The binder covers a patch of the Holliday junction resolvase RuvC from endosymbiont GvMRE of Glomus versiforme, where a strand runs beside a helix and exposes a mix of aromatic and polar side chains. The binder is a nanobody of 122 residues, numbered sequentially rather than by an antibody scheme.

Target sequence: MPNKFLSIDPSGSGTTGCVFYDEKKKVYQFFNFTNKNWQEHFSFLSQLCQEKKINVLIYENTNFIYGRQFAGSVSLLKLIGGIECLKYACPAIKKVDNILVKQVKDFYKKAVQGTLTIPELERKIGRKGGWFFQGQKINVHELDALLGLNLYLSPPKEKKSKKITL

Starting nanobody: QVQLVETGGGLVQAGGSLRLSCAASGNISDYLAVGWYRQAPGKQRELVAAISFTGLTKYADSVQGRFTISRDNAKNAVYLQMNSLTPEDTAVYFCNASNSFSDEPDEDRSYWGQGTQVTVSS

This is the structural model for those sequences.
Amino acid sequence: MPNKFLSIDPSGSGTTGCVFYDEKKKVYQFFNFTNKNWQEHFSFLSQLCQEKKINVLIYENTNFIYGRQFAGSVSLLKLIGGIECLKYACPAIKKVDNILVKQVKDFYKKAVQGTLTIPELERKIGRKGGWFFQGQKINVHELDALLGLNLYLSPPKEKKSKKITL
Amino acid sequence: QVQLVETGGGLVQAGGSLRLSCAASGNISDYLAVGWYRQAPGKQRELVAAISFTGLTKYADSVQGRFTISRDNAKNAVYLQMNSLTPEDTAVYFCNASNSFSDEPDEDRSYWGQGTQVTVSS
């Protein structure tokens, strides 16, 4: 059964970017939301998941929890905890999963270098330049959400040559 | 696509009130935000007020405390109550629907009504 995906680039106190993907219809919709309070970001995401009947929820996760904690990081951690719990509040959600920040950054570098092609994603250079998907300009937060979605659907691991096993 | 139709504009004396209405052909809950922008002659279009699908509101500094945005999901409509009007409020007012609720809204990624004229005489 085809799924409805929501991929999230979360922010606890800045701009959260999202991409919705309807796998059956092959339709993408982008969203961005800015607020200083992480609870408003959670409220926005909860409503979006319910309205779009999301089946698979994906978010960009961070590795900053190596014994260090910053004020902005606390708001993001609280929001991530809320996102993980959305499967208990939104009946259509079958799975909540994540992609690490490093994976998204590495993917972004390949896209900038032109060594990665995502269908219908283009980079235009110049004063009116930026990233465009299906002819529509998208911001960096929405781009990160799109990159996370593509990583989830097509993991970056190369095909391995078969190893001779003794 | 959503089609948006504004009503309630007109001529009003300074200090008076108007209520703008925006009727939508599509479900306004499908959009993260709905709101009102205005454009005076020779000026750029500016945000007046926006309300998210969760009920969070924001207002331009120049209208804070005088204008109130609301939405009625059952009637699929958005309203702007404008009180204590001044001649500086004279503009064409546009209804807007968007999947952006940010400090720097992208007008090109929005759906717009045709606009309704509000004229405030001294």

The target's strand runs from Phe30 to Thr34, and the helix carries Glu40, Ser43, Phe44, Gln47 and Leu48. Every structure and every shift in binding here is computed, not measured. Each candidate alters the incumbent, the best nanobody so far, and all changes are to the binder.

Do Phe53Asp, Thr54Asp and Asp103Ile compromise recognition of the target?

Result: Yes, predicted recognition is severely compromised, and no reliable complex emerges. In the incumbent's CDR2, Phe53 rests on target Phe44, Gln47 and Leu48, and Thr54 on target Ser43 and Gln47. In CDR3, Asp103 only grazes target Thr34. Burying carboxylates against this partly oily helix is probably costly, though the changes are not tested separately.

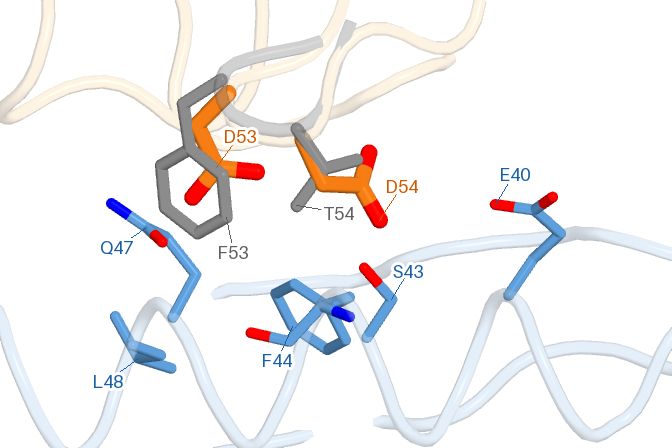
Phe53Asp and Thr54Asp, overlaid on the earlier design's pose near target Phe44, Gln47 and Leu48, with old side chains gray, new ones orange and target residues blue. Each close-up shows one of several predicted models, with close polar atoms joined by dashes; some don't hold up in repeat predictions, and the text doesn't count them.

Does the Ser29Glu, Ser100Arg, Arg109Ile candidate outperform the incumbent?

Result: No, it is predicted to underperform badly, with no convincing binding mode. The incumbent's Ser100 hydrogen-bonds to target Asn32, while its Arg109 lies against target Gln136 and forms a salt bridge with target Glu142. Isoleucine cannot keep that bridge, arginine may crowd the strand, and a glutamate at CDR1 position 29 could repel target Glu51. Any of these might contribute.

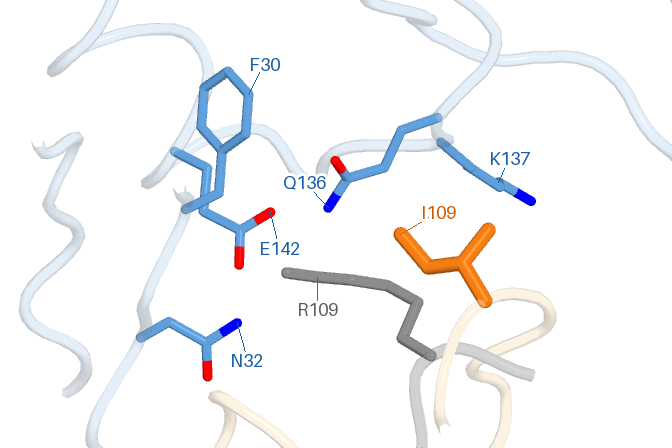
Arg109Ile beside target Gln136 and Glu142.

Is this binder improved by Leu56Lys?

Result: It appears not; predicted binding worsens sharply. The incumbent's Leu56, in CDR2, sits against target Phe33 and Glu40. Lysine might seem a natural partner for the glutamate, but the candidate finds no dependable pose. A long, charged side chain may fit poorly so near the aromatic ring.

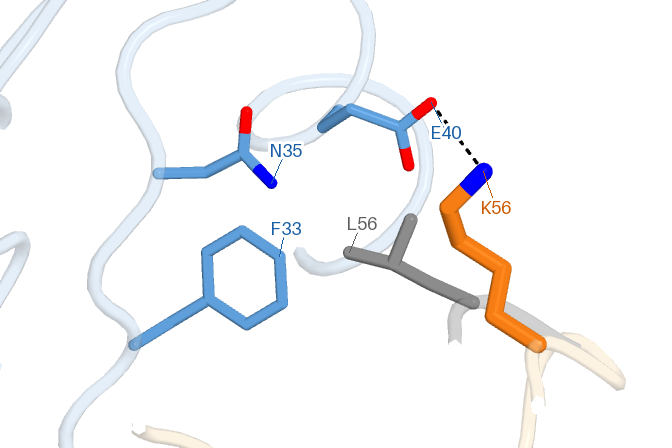
Leu56Lys with target Phe33, Asn35 and Glu40.

After Ser102Thr, does binding go down?

Result: No, it is predicted to stay about level. Serine at this CDR3 position merely brushes target Asn32 and Thr34, whereas threonine, with its extra methyl group, settles against them. Binder Arg109 also gains a hydrogen bond to the backbone of target Lys137. The added contact brings no clear benefit, so the incumbent stays.

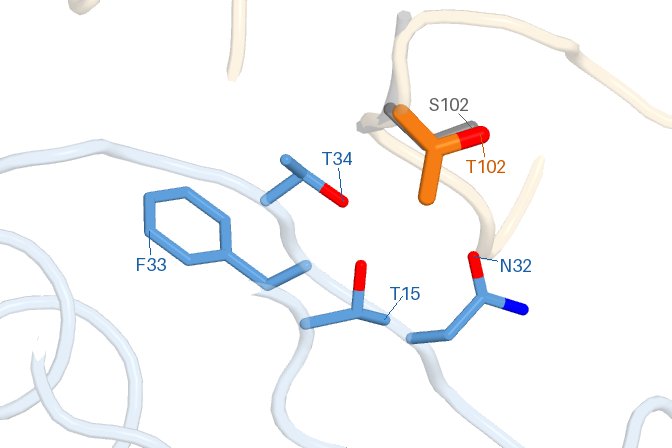
Ser102Thr next to target Asn32 and Thr34.

What is the expected binding outcome of Leu56Ala?

Result: Probably much weaker binding, as the candidate has no trustworthy placement on the target. Alanine presumably gives up leucine's contact with target Phe33 and Glu40 while offering no polar group in exchange.

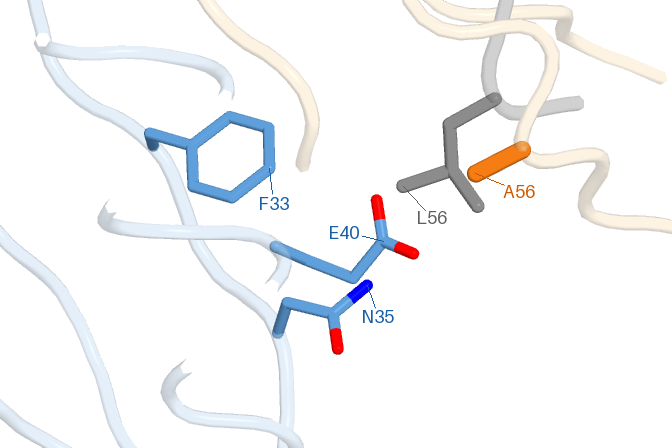
Leu56Ala with target Phe33, Asn35 and Glu40.

Do Ser29Arg, Thr54Trp and Phe101Leu favour or disfavour binding?

Result: They strongly disfavour predicted binding, leaving no credible complex. The incumbent's Phe101, in CDR3, lays its ring on target Phe33 and makes backbone hydrogen bonds with target Asn32 and Thr34. Leucine removes that ring, and tryptophan may be too large for binder Thr54's place by target Ser43 and Gln47. Any attraction between the new Arg29 and target Glu51 does not rescue the set.

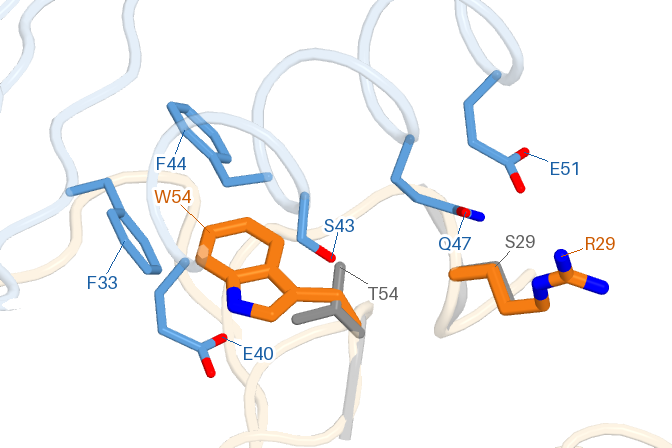
Thr54Trp and Ser29Arg, overlaid on the earlier design's pose near target Ser43, Gln47 and Glu51.

Does Phe101Met compromise recognition of the target?

Result: Yes, modelled recognition suffers heavily, and the pose becomes uncertain. Methionine is hydrophobic and could make the same backbone bonds to target Asn32 and Thr34. This suggests that phenylalanine's flat, rigid ring matters, perhaps because its fit on target Phe33 holds the binder's backbone in register with the strand.

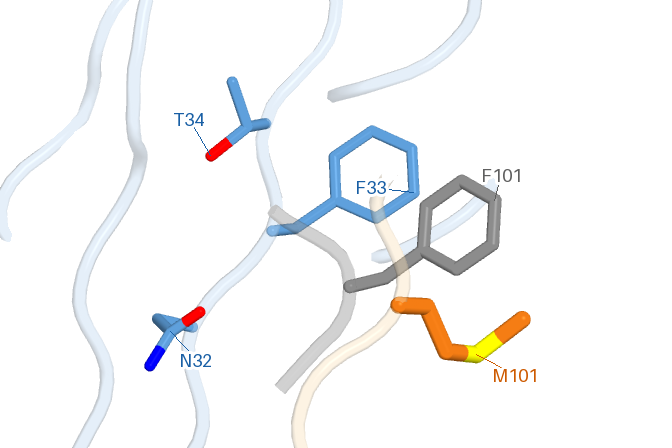
Phe101Met against target Asn32, Phe33 and Thr34.

Does the Asp30Gly, Glu104Asp candidate outperform the incumbent?

Result: Yes, it is predicted to outperform, and it becomes the incumbent. Binder Asp30, in CDR1, lies close to the like charge of target Glu51, while glycine there makes no lasting contact. Position 104, in CDR3, has no stable contact with either side chain. Relief of repulsion is the likeliest explanation, although the pairing leaves it unproven.

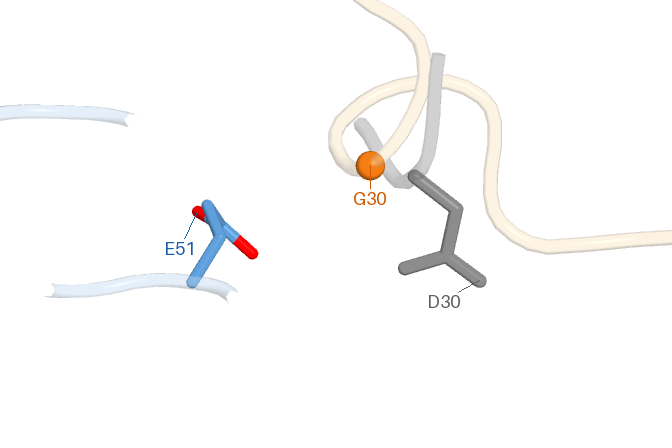
Asp30Gly near target Glu51.

Is this binder improved by Ser52Ala, Leu56Ser and Ser110Gly?

Result: It appears so; predicted binding improves, and the whole set is carried forward. Binder Ser56 trades leucine's packing for a hydrogen bond to target Glu40, which alanine could not make. Its CDR2 neighbour Ala52 now lightly touches target Phe33, while CDR3 position 110 still has no regular contact.

Nearby, binder Phe53 gains a backbone hydrogen bond to target Gln47, binder Thr54 reaches target Phe44, and binder Lys58 bonds to the backbone of target Thr34. CDR2 seems to seat more closely, but no single change can claim the credit.

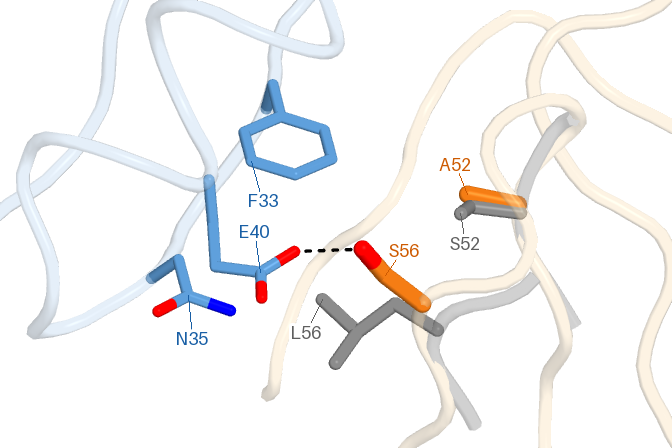
Leu56Ser and Ser52Ala with target Phe33, Asn35 and Glu40.

After Thr54Ala, Ser100Ala and Phe101Trp, does binding go down?

Result: Yes, predicted binding falls steeply, and no pose can be trusted. The alanines trim binder Thr54's contact with target Ser43, Phe44 and Gln47 and remove the Ser100 hydroxyl, the likely partner of target Asn32. Tryptophan keeps a ring available for target Phe33, but its own effect cannot be separated from these losses.

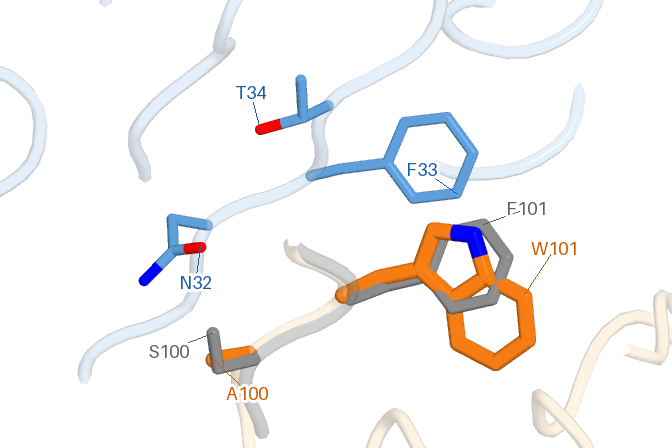
Phe101Trp and Ser100Ala along target Asn32, Phe33 and Thr34.

What is the expected binding outcome of Phe53Val?

Result: Probably diminished binding. The binder's phenylalanine spans target Phe44, Gln47 and Leu48, whereas valine only skims Gln47, without the backbone hydrogen bond. Binder Thr54 also loses target Gln47, and binder Ser56 switches from target Glu40 to Asn35. Valine seems too short to fill the site, letting the loop shift.

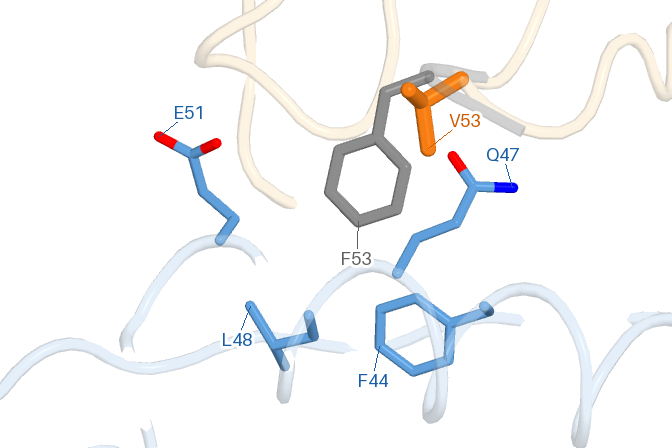
Phe53Val facing target Phe44, Gln47 and Leu48.

Do Ala52Arg, Ser100Phe and Arg109Tyr favour or disfavour binding?

Result: They disfavour it heavily in the prediction, which yields no reliable arrangement. Bulky groups replace the binder's small Ala52, by target Phe33, and Ser100, by target Asn32, so crowding is plausible. In this incumbent Arg109 bonds to the backbone of target Phe30 and pairs with target Glu142, and tyrosine lacks the charge for that pairing.

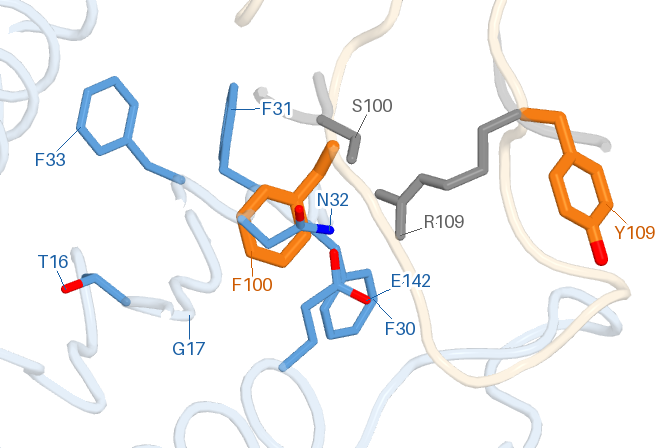
Arg109Tyr and Ser100Phe, overlaid on the earlier design's pose near target Phe30, Asn32 and Glu142.

Do Thr54Ala, Ser100Gly and Phe101Val compromise recognition of the target?

Result: Yes, predicted recognition is greatly compromised, with no well-defined complex. Each change shrinks a contact residue: Thr54 on the target helix, Ser100 at target Asn32 and Phe101 on target Phe33. Losing the ring may be enough, judging by Phe101Met, and glycine could also loosen the binder's backbone.

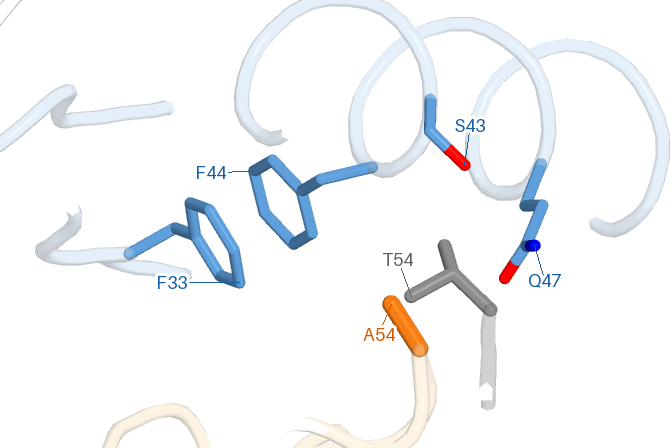
Thr54Ala beside target Ser43, Phe44 and Gln47.

Does the Pro105Val candidate outperform the incumbent?

Result: Yes, it outperforms in the prediction and takes over as incumbent. Neither proline nor valine at this CDR3 position makes sustained contact with the target, though binder Leu32 now also rests on target Phe31. The contacts do not readily explain the gain; removing proline's constraint may let the loop settle differently.

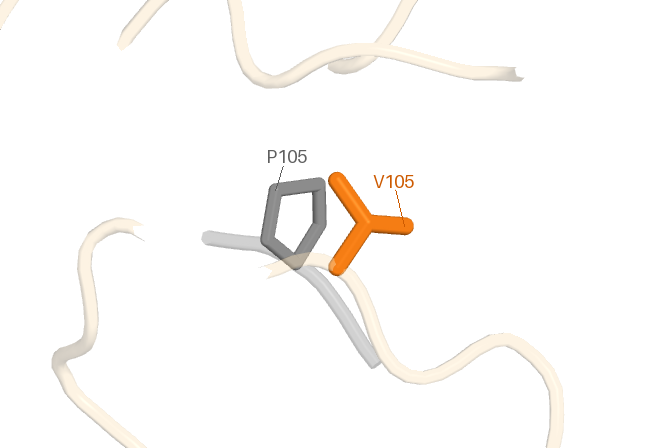
Pro105Val, with no target residue near enough to be drawn.

Is this binder improved by Leu32Phe and Asn99Phe?

Result: It appears not; computed binding is far poorer, and the placement is unreliable. The incumbent's Leu32, in CDR1, nestles among target Phe31, Phe33 and Phe44. Its Asn99, in CDR3, also lies on target Phe31 and pairs backbone to backbone with target Asn32. More rings might seem to suit this aromatic cluster, but together they probably overfill it.

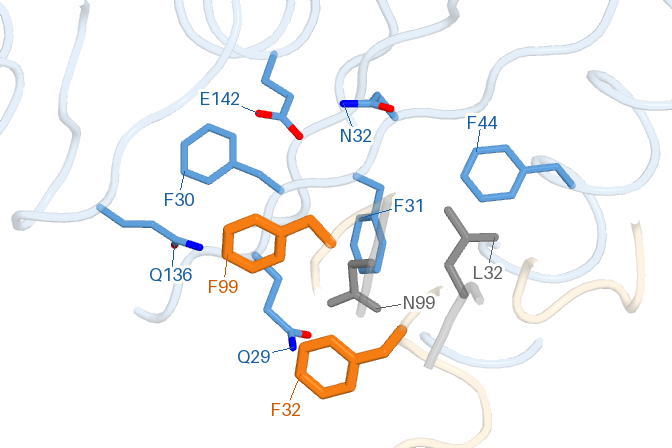
Asn99Phe and Leu32Phe around target Phe31, Asn32 and Phe44.

After Leu32Tyr, Phe53Leu and Ser100Asn, does binding go down?

Result: Yes, it is predicted to drop a long way, without a dependable pose. Tyrosine brings bulk and a hydroxyl to target Phe31, Phe33 and Phe44. Leucine offers less surface than binder Phe53 to target Phe44, Gln47 and Leu48, and asparagine may not reproduce binder Ser100's bond to target Asn32. Their individual shares are unknown.

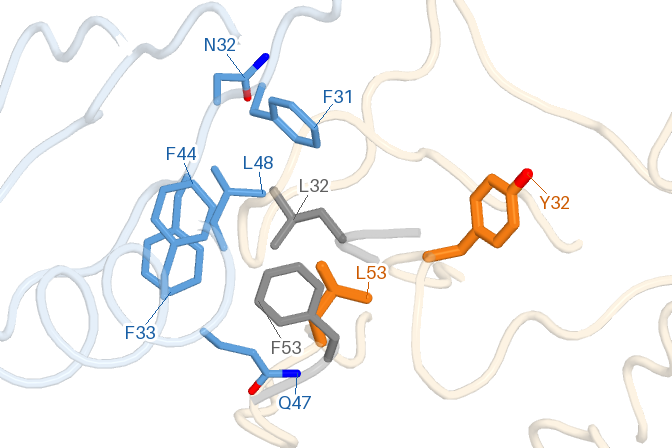
Leu32Tyr and Phe53Leu, overlaid on the earlier design's pose near target Phe31, Phe33, Phe44 and Leu48.

What is the expected binding outcome of Leu32Tyr with Phe53Met?

Result: Probably greatly diminished binding. Binder Tyr32 keeps leucine's partners, target Phe31, Phe33 and Phe44, but Met53 leaves phenylalanine's site on target Phe44, Gln47 and Leu48 for target Glu51. Binder Thr54 loses target Ser43 and Phe44. A new salt bridge from binder Asp106 to target Lys137 apparently cannot offset this weakened hold on the helix.

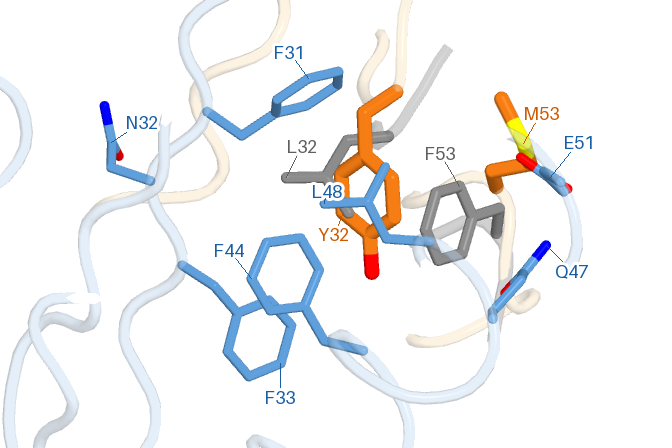
Leu32Tyr and Phe53Met among target Phe31, Phe33, Phe44 and Glu51.

Do Leu32Pro and Thr54Val favour or disfavour binding?

Result: They strongly disfavour modelled binding. Binder Pro32 retains target Phe31 and Phe44 but loses Phe33. Binder Val54 keeps target Ser43 but not Phe44 or Gln47. The hydrogen bonds from binder Phe53 to target Gln47 and from binder Lys58 to target Thr34 also vanish. Proline's restricted backbone or the loss of threonine's hydroxyl could be unseating the loops.

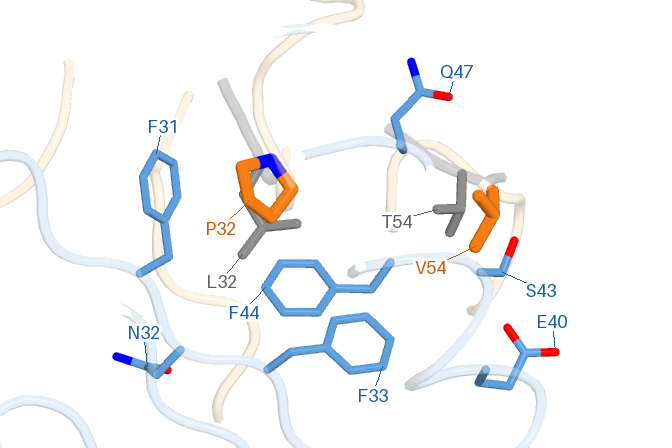
Leu32Pro and Thr54Val with target Phe31, Phe33, Ser43 and Phe44.

The best design overall carries Asp30Gly, Ser52Ala, Leu56Ser, Glu104Asp, Pro105Val and Ser110Gly. It is predicted to bind far better than the starting nanobody, through a confidently modelled interface.

Final nanobody: QVQLVETGGGLVQAGGSLRLSCAASGNISGYLAVGWYRQAPGKQRELVAAIAFTGSTKYADSVQGRFTISRDNAKNAVYLQMNSLTPEDTAVYFCNASNSFSDDVDEDRGYWGQGTQVTVSS

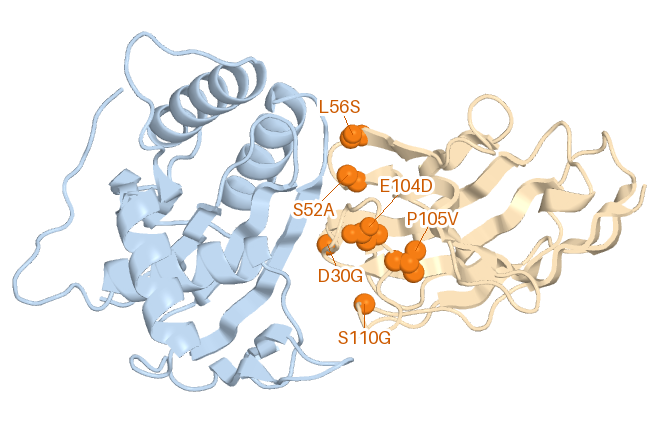
The whole final complex, with the target pale blue, the binder pale orange and side chains that differ from the start as orange spheres.

So what does this target want from a binder? Along its strand, the predictions favour backbone pairing through binder Asn99 and Phe101, with Phe101's ring on target Phe33 and a small hydrogen-bonding Ser100 at target Asn32. On its helix they favour a broad ring at binder position 53, covering target Phe44, Gln47 and Leu48, with a compact threonine at 54. Between strand and helix, binder Leu32 fits the target's phenylalanines. The two binder phenylalanines have the most direct support, since each is changed alone.

Around this core, the predictions favour binder Ser56 at target Glu40, accompanied by Ala52, with binder Lys58 at the backbone of target Thr34 and a positive Arg109 at target Glu142. Valine is preferred to proline at binder position 105, away from the interface. They argue against lysine or alanine at binder position 56 and against replacing either core phenylalanine with an aliphatic side chain. On the weaker evidence of combined changes, they also discourage acidic groups facing the target helix or Glu51, and extra bulk at binder positions 32, 54, 99 and 100.